# Editing a minibinder against ATP synthase subunit delta

The target is ATP synthase subunit delta from Herpetosiphonaceae.

Target sequence: MSSREPASYARAVYDSLVAALTAEGQEQLLPAVLDELVQLARSGGPTAAEVTSAVELSAEQRTKIEKDLKARYGALLDIAYKVDPEILGGLLVRVGDKVLDSTLRQRLNAVQRNMMAG

Starting binder: SEYYSFEELAREFLESMKDPQIRRLAEKAFKEAFKIIEEEGGENFTKEDFIEMLFGIYFEAKAQ

Modelled complex:
Amino acid sequence: MSSREPASYARAVYDSLVAALTAEGQEQLLPAVLDELVQLARSGGPTAAEVTSAVELSAEQRTKIEKDLKARYGALLDIAYKVDPEILGGLLVRVGDKVLDSTLRQRLNAVQRNMMAG
Amino acid sequence: SEYYSFEELAREFLESMKDPQIRRLAEKAFKEAFKIIEEEGGENFTKEDFIEMLFGIYFEAKAQ
């Protein structure tokens, strides 16, 4: 099991990409490298997600959550919504077989809190 | 569900890249990143963890 969140390793890999391209004099290829990497992630990534909340989400909340998830995992992501009053507040988001990491979950939880507070 | 090393996942994912020049550059970068990850105690990842990292790289780039 990793001792750090996957997002923290993403920065290290990004920095290594920039360094490798600079060393080869190929900085202009960075967008192409990034495009290929995201295509690999989408082709091998999850096709379904499940969003669990303590109370039923509004249509507006669902739309914002759907927009954020599809922006990250692709437009063909199937999203199911579940209500479980027993969860400990906020949203529980499962993408494929994994619970979502803290960075995207924090953004989605902020959407829920902001709309409930307003 | 199954756990793999960072090196195994990088090899599997990057070997399917279409452009040989881009694949070679990515492989070089991931080899250097592997050294950092191993030093920080990163040992085993699921494929899902690795995929999330790939998305994170794209997100890092857009933050620039």

Every structure here, and every gain, loss or unchanged outcome, is a computational estimate rather than a measurement.

## Glycine 42 to glutamate

How would binding shift if the parent sequence (the best binder so far) took on glycine 42 to glutamate?

Result: It would likely weaken. In a binder loop, Gly42 only grazes target Tyr9. Glutamate packs against that ring and hydrogen-bonds to the target's Arg4 backbone, but binder Glu52 loses its salt bridge to target Arg72. The loop may need glycine's flexibility.

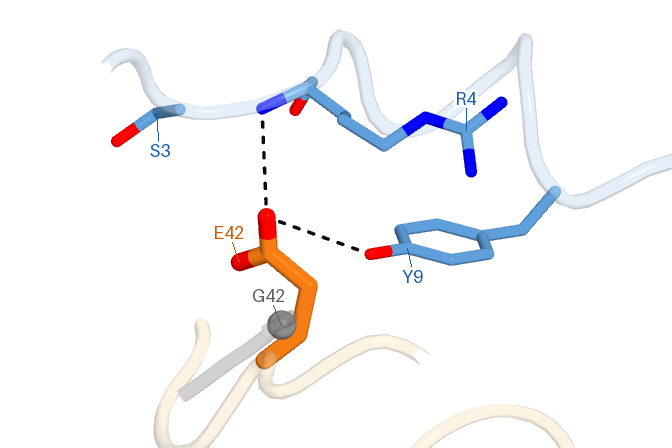
Glycine 42 to glutamate near target Ser3, Arg4 and Tyr9, with the old side chain gray, the new one orange and target residues blue. In every panel, a dashed line is a polar contact in that particular model; some don't hold up in repeat predictions, and the text doesn't count them.

## Phenylalanine 55 to arginine

Would phenylalanine 55 to arginine tighten or loosen the grip on the target?

Result: Loosen it, by prediction. From the binder's third helix, Phe55 lies against target Val38, Ala41, Arg42, Arg72 and Tyr73. Arginine keeps only Ala41, adding a hydrogen bond to its backbone. A broad ring probably covers this patch better than a flexible, charged chain.

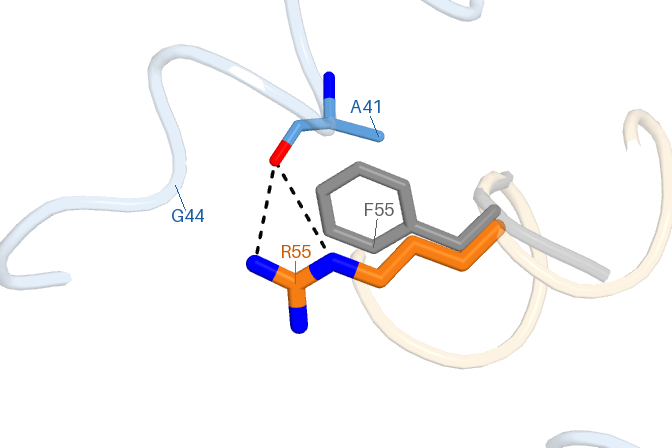
Phenylalanine 55 to arginine, overlaid beside target Ala41 and Gly44.

## Leucine 14 to glutamate

Good or bad for binding: leucine 14 to glutamate?

Result: Very bad, in the model. Leu14, in the binder's first helix, just brushes target Leu37, yet the variant cannot be placed reliably on the target. So light a contact hardly explains this; the charge may disturb the binder's own hydrophobic core.

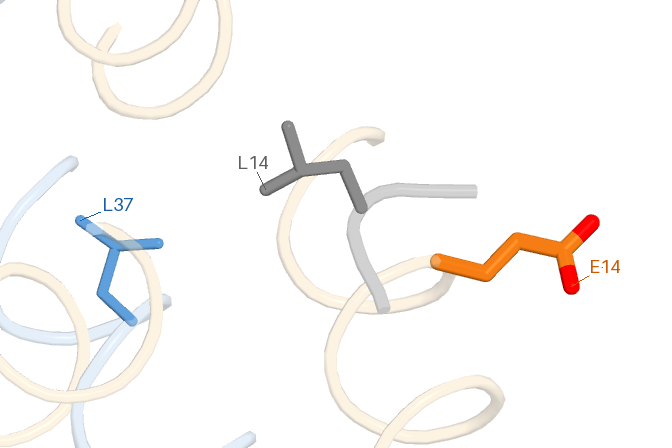
Leucine 14 to glutamate near target Leu37, shown on the parent's pose.

## Isoleucine 51 to threonine

Could you kindly tell me whether isoleucine 51 to threonine improves affinity?

Result: No, predicted affinity drops. Ile51, in the binder's third helix, covers target Ala41, Gly44 and Gly45, while threonine reaches only Ala41. A smaller, more polar side chain seems a poorer cover for this nonpolar surface.

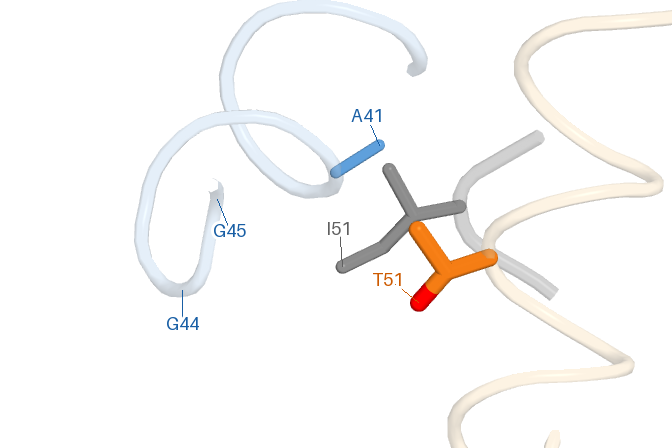
Isoleucine 51 to threonine beside target Ala41, Gly44 and Gly45.

## Isoleucine 37 to valine, glutamate 40 to arginine, phenylalanine 55 to lysine

Do isoleucine 37 to valine, glutamate 40 to arginine and phenylalanine 55 to lysine together improve recognition of the target?

Result: No, modelled recognition worsens. In the binder's second helix, Val37 preserves the packing on target Tyr9, and Arg40 settles against Tyr9 while hydrogen-bonding to the target's Ser8 backbone. Binder Lys55 gives up the ring's packing and scarcely reaches target Ala41. That echoes the arginine variant at 55, though no edit is isolated here.

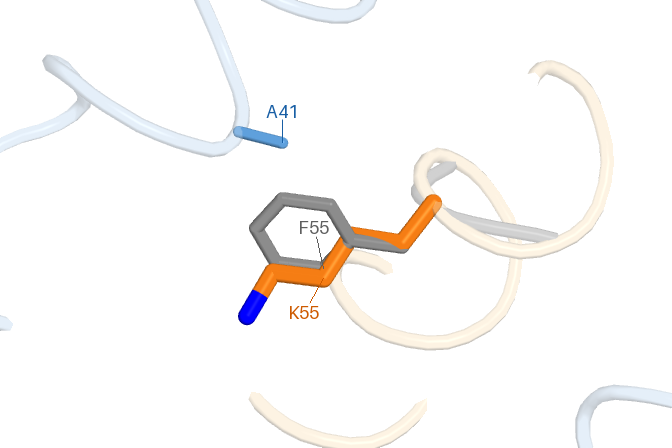
Phenylalanine 55 to lysine, overlaid beside target Ala41.

## Glutamine 64 to asparagine

Does glutamine 64 to asparagine strengthen or weaken the complex?

Result: It is predicted to weaken it. The binder's last residue, Gln64, rests on target Tyr14, whereas asparagine only skims Tyr14 and Arg11. The shorter amide probably lacks the reach to pack well.

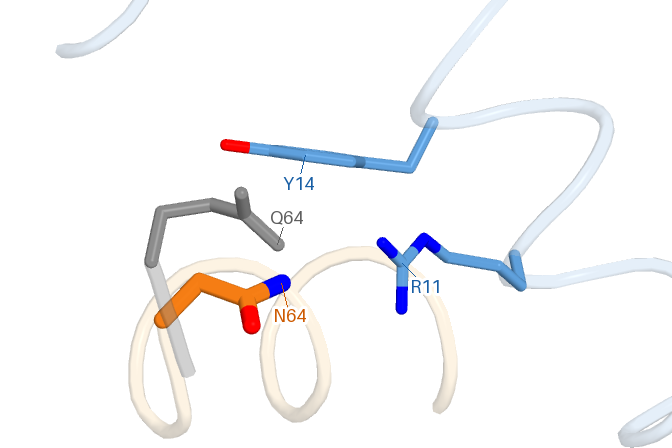
Glutamine 64 to asparagine near target Arg11 and Tyr14.

## Phenylalanine 13 to tyrosine, leucine 25 to phenylalanine, isoleucine 57 to valine

How would binding shift with phenylalanine 13 to tyrosine, leucine 25 to phenylalanine and isoleucine 57 to valine?

Result: It would probably strengthen, and this variant becomes the parent sequence. In the binder's second helix, Phe25 keeps leucine's contacts with target Leu21 and Glu24 and extends to Ala20, Gln26 and Leu29. Binder Tyr13 packs on target Leu40, which phenylalanine merely grazed, and binder Val57 retains target Ala10, Val13 and Tyr14. Wider aromatic coverage is a plausible cause, but the edits share the credit.

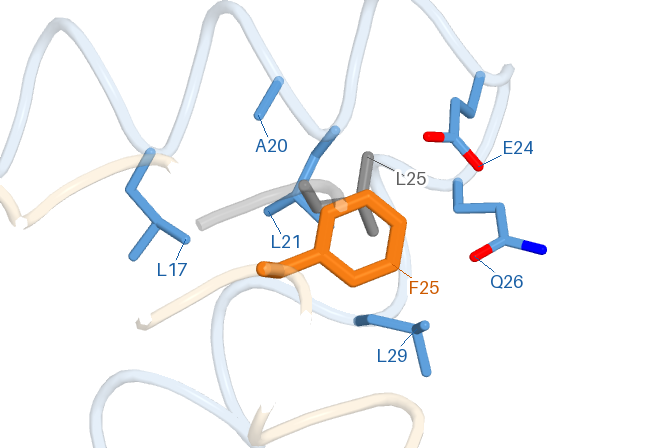
Leucine 25 to phenylalanine among target Leu17, Ala20, Leu21, Glu24, Gln26 and Leu29.

## Phenylalanine 30 to glutamate, isoleucine 37 to valine, glutamate 60 to alanine

Would phenylalanine 30 to glutamate, isoleucine 37 to valine and glutamate 60 to alanine tighten or loosen the grip?

Result: The prediction is a looser grip. Phe30, in the binder's second helix, packs on target Val13 and Leu37, where glutamate finds no lasting contact. Binder Ala60 keeps target Tyr14 but loses Arg11, and binder Val37 still meets target Tyr9. Either a charge facing hydrophobic residues or the shortened side chains could be responsible.

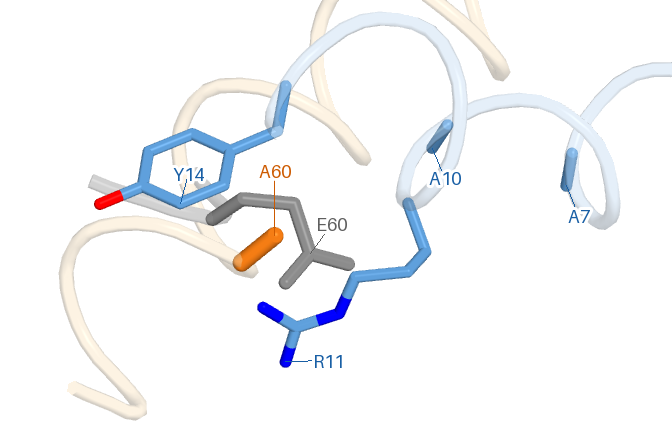
Glutamate 60 to alanine near target Ala7, Ala10, Arg11 and Tyr14.

## Glutamine 21 to glutamate, methionine 53 to alanine, valine 57 to leucine

Good or bad for binding: glutamine 21 to glutamate, methionine 53 to alanine and valine 57 to leucine?

Result: Very bad, as computed. The binder shifts on the target. Met53, in its third helix, spans target Pro6, Tyr9, Ala10 and Val13, while alanine meets only Ala7. Binder Leu57 trades target Val13 for Arg11, and binder Glu21 stays on target Leu29. Losing methionine's long nonpolar chain may unseat the helix, although the other edits could contribute.

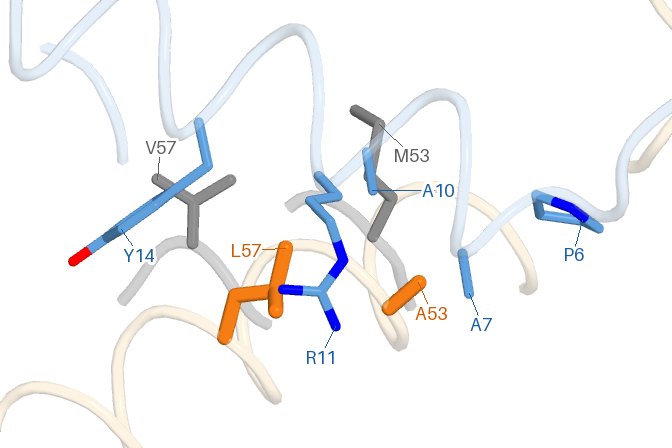
Valine 57 to leucine and methionine 53 to alanine, overlaid near target Pro6, Ala7, Ala10, Arg11 and Tyr14.

## Glutamate 40 to asparagine

Would you be so good as to say whether glutamate 40 to asparagine improves affinity?

Result: No, predicted affinity is about steady. Binder Glu40 hydrogen-bonds to target Tyr9, while asparagine only brushes Tyr9 and Arg4. That bond appears dispensable, and the parent sequence keeps glutamate.

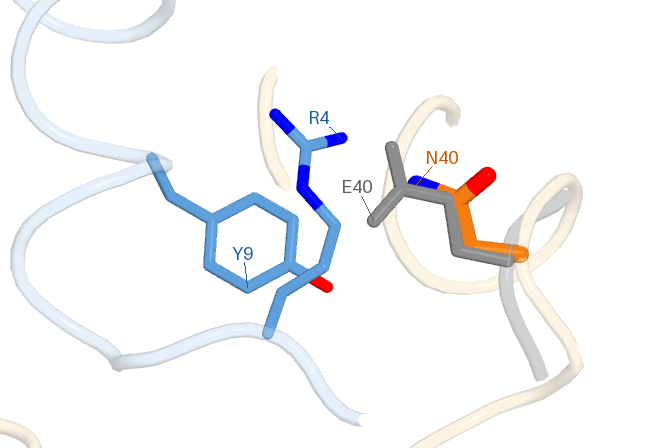
Glutamate 40 to asparagine, overlaid near target Arg4 and Tyr9.

## Glutamine 21 to asparagine

Does glutamine 21 to asparagine confer improved recognition?

Result: No, recognition is essentially unaffected in the model. Shortening this side chain in the binder's second helix reduces its packing on target Leu29 to a light touch, suggesting that the contact matters little. Gln21 stays.

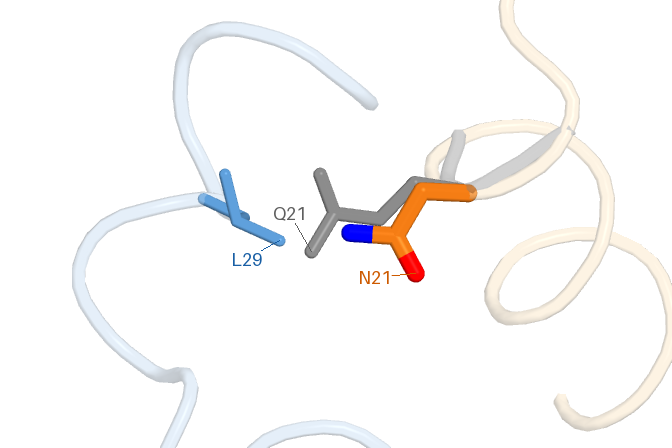
Glutamine 21 to asparagine, overlaid beside target Leu29.

## Serine 1 to alanine, alanine 29 to methionine, methionine 53 to arginine

Do serine 1 to alanine, alanine 29 to methionine and methionine 53 to arginine strengthen or weaken the complex?

Result: They are predicted to weaken it greatly, leaving no dependable binding arrangement. In the parent sequence, Ser1 has no stable target contact, Ala29 sits against target Ser16 and Leu17, and Met53 covers the patch around target Tyr9 and Ala10. Crowding at binder position 29 or a buried charge at 53 could each explain the loss.

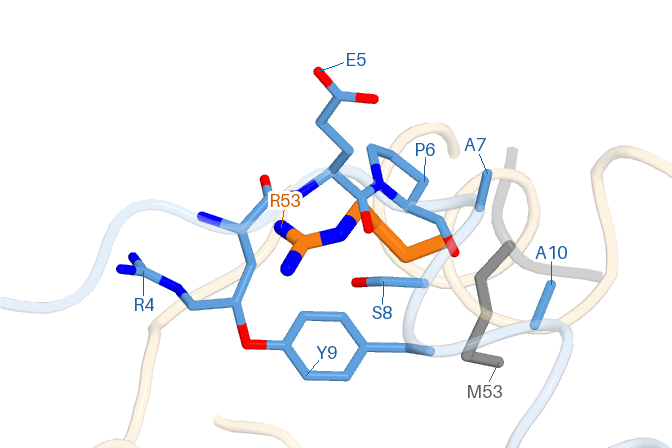
Methionine 53 to arginine, shown on the parent's pose beside target Arg4 through Ala10.

## Aspartate 49 to glutamine

How would binding shift if the binder took on aspartate 49 to glutamine?

Result: It would probably change very little. In the binder's third helix, glutamine packs on target Pro6, which aspartate only skims, but binder Phe30 loses target Leu37. These changes may offset each other, and Asp49 stays.

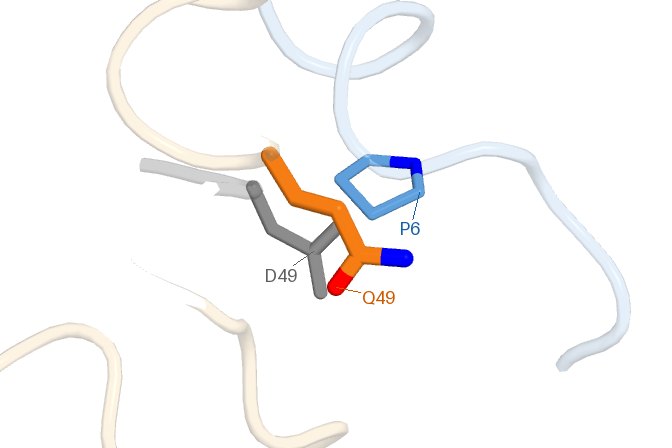
Aspartate 49 to glutamine beside target Pro6.

## Isoleucine 22 to leucine

Would isoleucine 22 to leucine tighten or loosen the grip?

Result: Tighten it, by prediction, making this the new parent sequence. In the binder's second helix, Leu22 keeps target Ala32, Val33 and Glu36 and adds Leu29. Leucine branches farther from the backbone, which may fit this largely hydrophobic patch better. Elsewhere, binder Tyr4 gains packing and a backbone hydrogen bond with target Leu76, so the benefit may not be purely local.

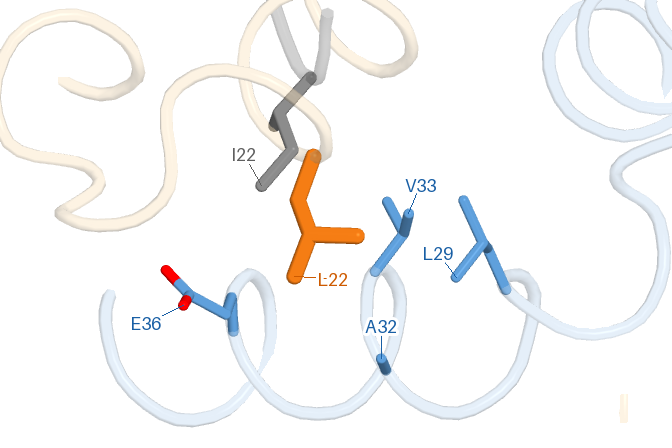
Isoleucine 22 to leucine among target Leu29, Ala32, Val33 and Glu36.

## Lysine 18 to glutamine, glutamate 40 to arginine, glutamine 64 to leucine

Good or bad for binding: lysine 18 to glutamine, glutamate 40 to arginine and glutamine 64 to leucine?

Result: The model says very bad. Binder Glu40 now forms a salt bridge with target Arg4, and arginine puts a positive charge there instead. Binder Gln18 gains a backbone hydrogen bond with target Glu36, and binder Leu64 stays on target Tyr14. Repulsion is a plausible cause, since neutral asparagine at 40 was tolerated earlier, but that edit is not tested alone.

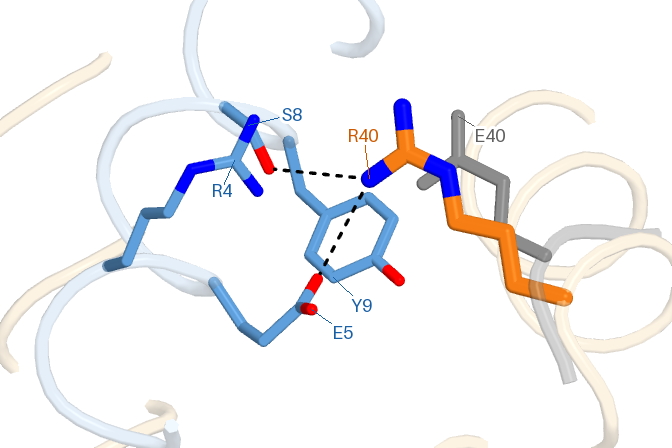
Glutamate 40 to arginine, overlaid near target Arg4, Glu5, Ser8 and Tyr9.

## Alanine 33 to valine, phenylalanine 55 to tryptophan, glutamate 60 to aspartate

Might I ask whether alanine 33 to valine, phenylalanine 55 to tryptophan and glutamate 60 to aspartate improve affinity?

Result: No, computed affinity holds roughly level. Binder Val33 adds target Tyr9 to Ala12 and Val13, and binder Trp55 adds target Val38 to Ala41 and Arg42. Binder Asp60 keeps the salt bridge to target Arg11 but loses Tyr14. Each edit preserves its position's chemical character, which may explain the tolerance. None is carried forward.

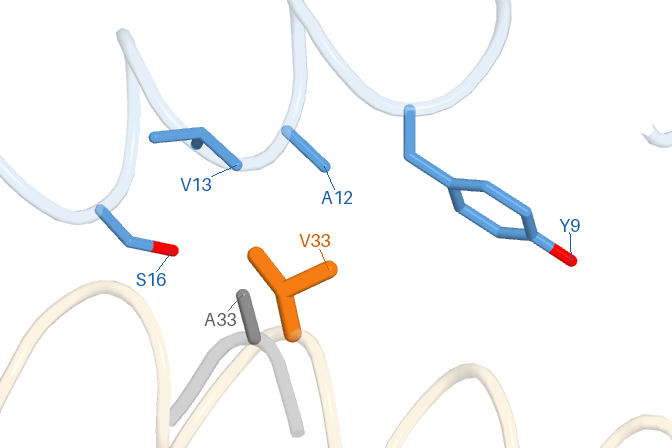
Alanine 33 to valine near target Tyr9, Ala12, Val13 and Ser16.

## Phenylalanine 55 to tyrosine

Does phenylalanine 55 to tyrosine confer improved recognition?

Result: No, predicted recognition is about the same. Binder Tyr55 keeps target Ala41 and exchanges Arg42 for Val38. The ring seems to matter more than the added hydroxyl, and the parent sequence stands.

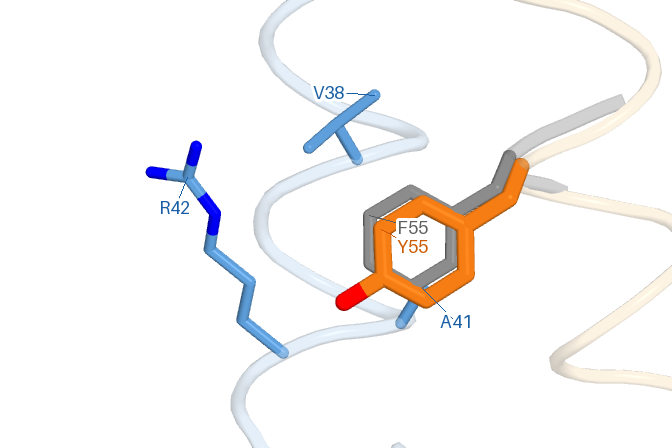
Phenylalanine 55 to tyrosine beside target Val38, Ala41 and Arg42.

## The resulting design

The best design carries phenylalanine 13 to tyrosine, isoleucine 22 to leucine, leucine 25 to phenylalanine and isoleucine 57 to valine. It is predicted to bind far better than the starting binder, with a confidently modelled interface.

Final binder: SEYYSFEELAREYLESMKDPQLRRFAEKAFKEAFKIIEEEGGENFTKEDFIEMLFGVYFEAKAQ

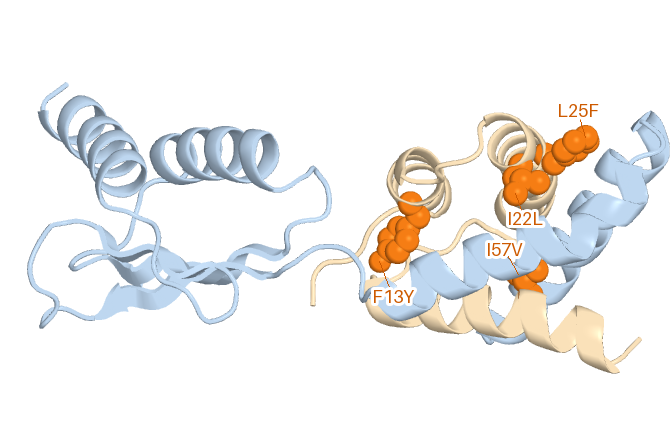
The final complex, with the target pale blue, the binder pale orange and side chains that differ from the start as orange spheres.

## What does this target want from a binder?

The predictions favor broad nonpolar coverage from the binder's second and third helices. In the second, they favor leucine at 22 and phenylalanine at 25 around target Leu29, and phenylalanine at 30 against target Val13 and Leu37. In the third, they favor isoleucine at 51 and an aromatic ring at 55 over target Ala41, with methionine at 53 and valine at 57 around target Ala10.

Around this core, the model pairs acidic binder residues at 40 and 60 with target Arg4 and Arg11, and packs binder Tyr4 and Tyr13 on target Leu76. Binder positions 21 and 49 tolerate the polar swaps tested singly.

The predictions argue against glutamate at binder positions 14 and 42, a positive charge at 55, and threonine at 51 or asparagine at 64. On the less certain evidence of combined edits, they also disfavor replacing Met53, enlarging Ala29, and placing glutamate at 30 or arginine at 40 in the binder.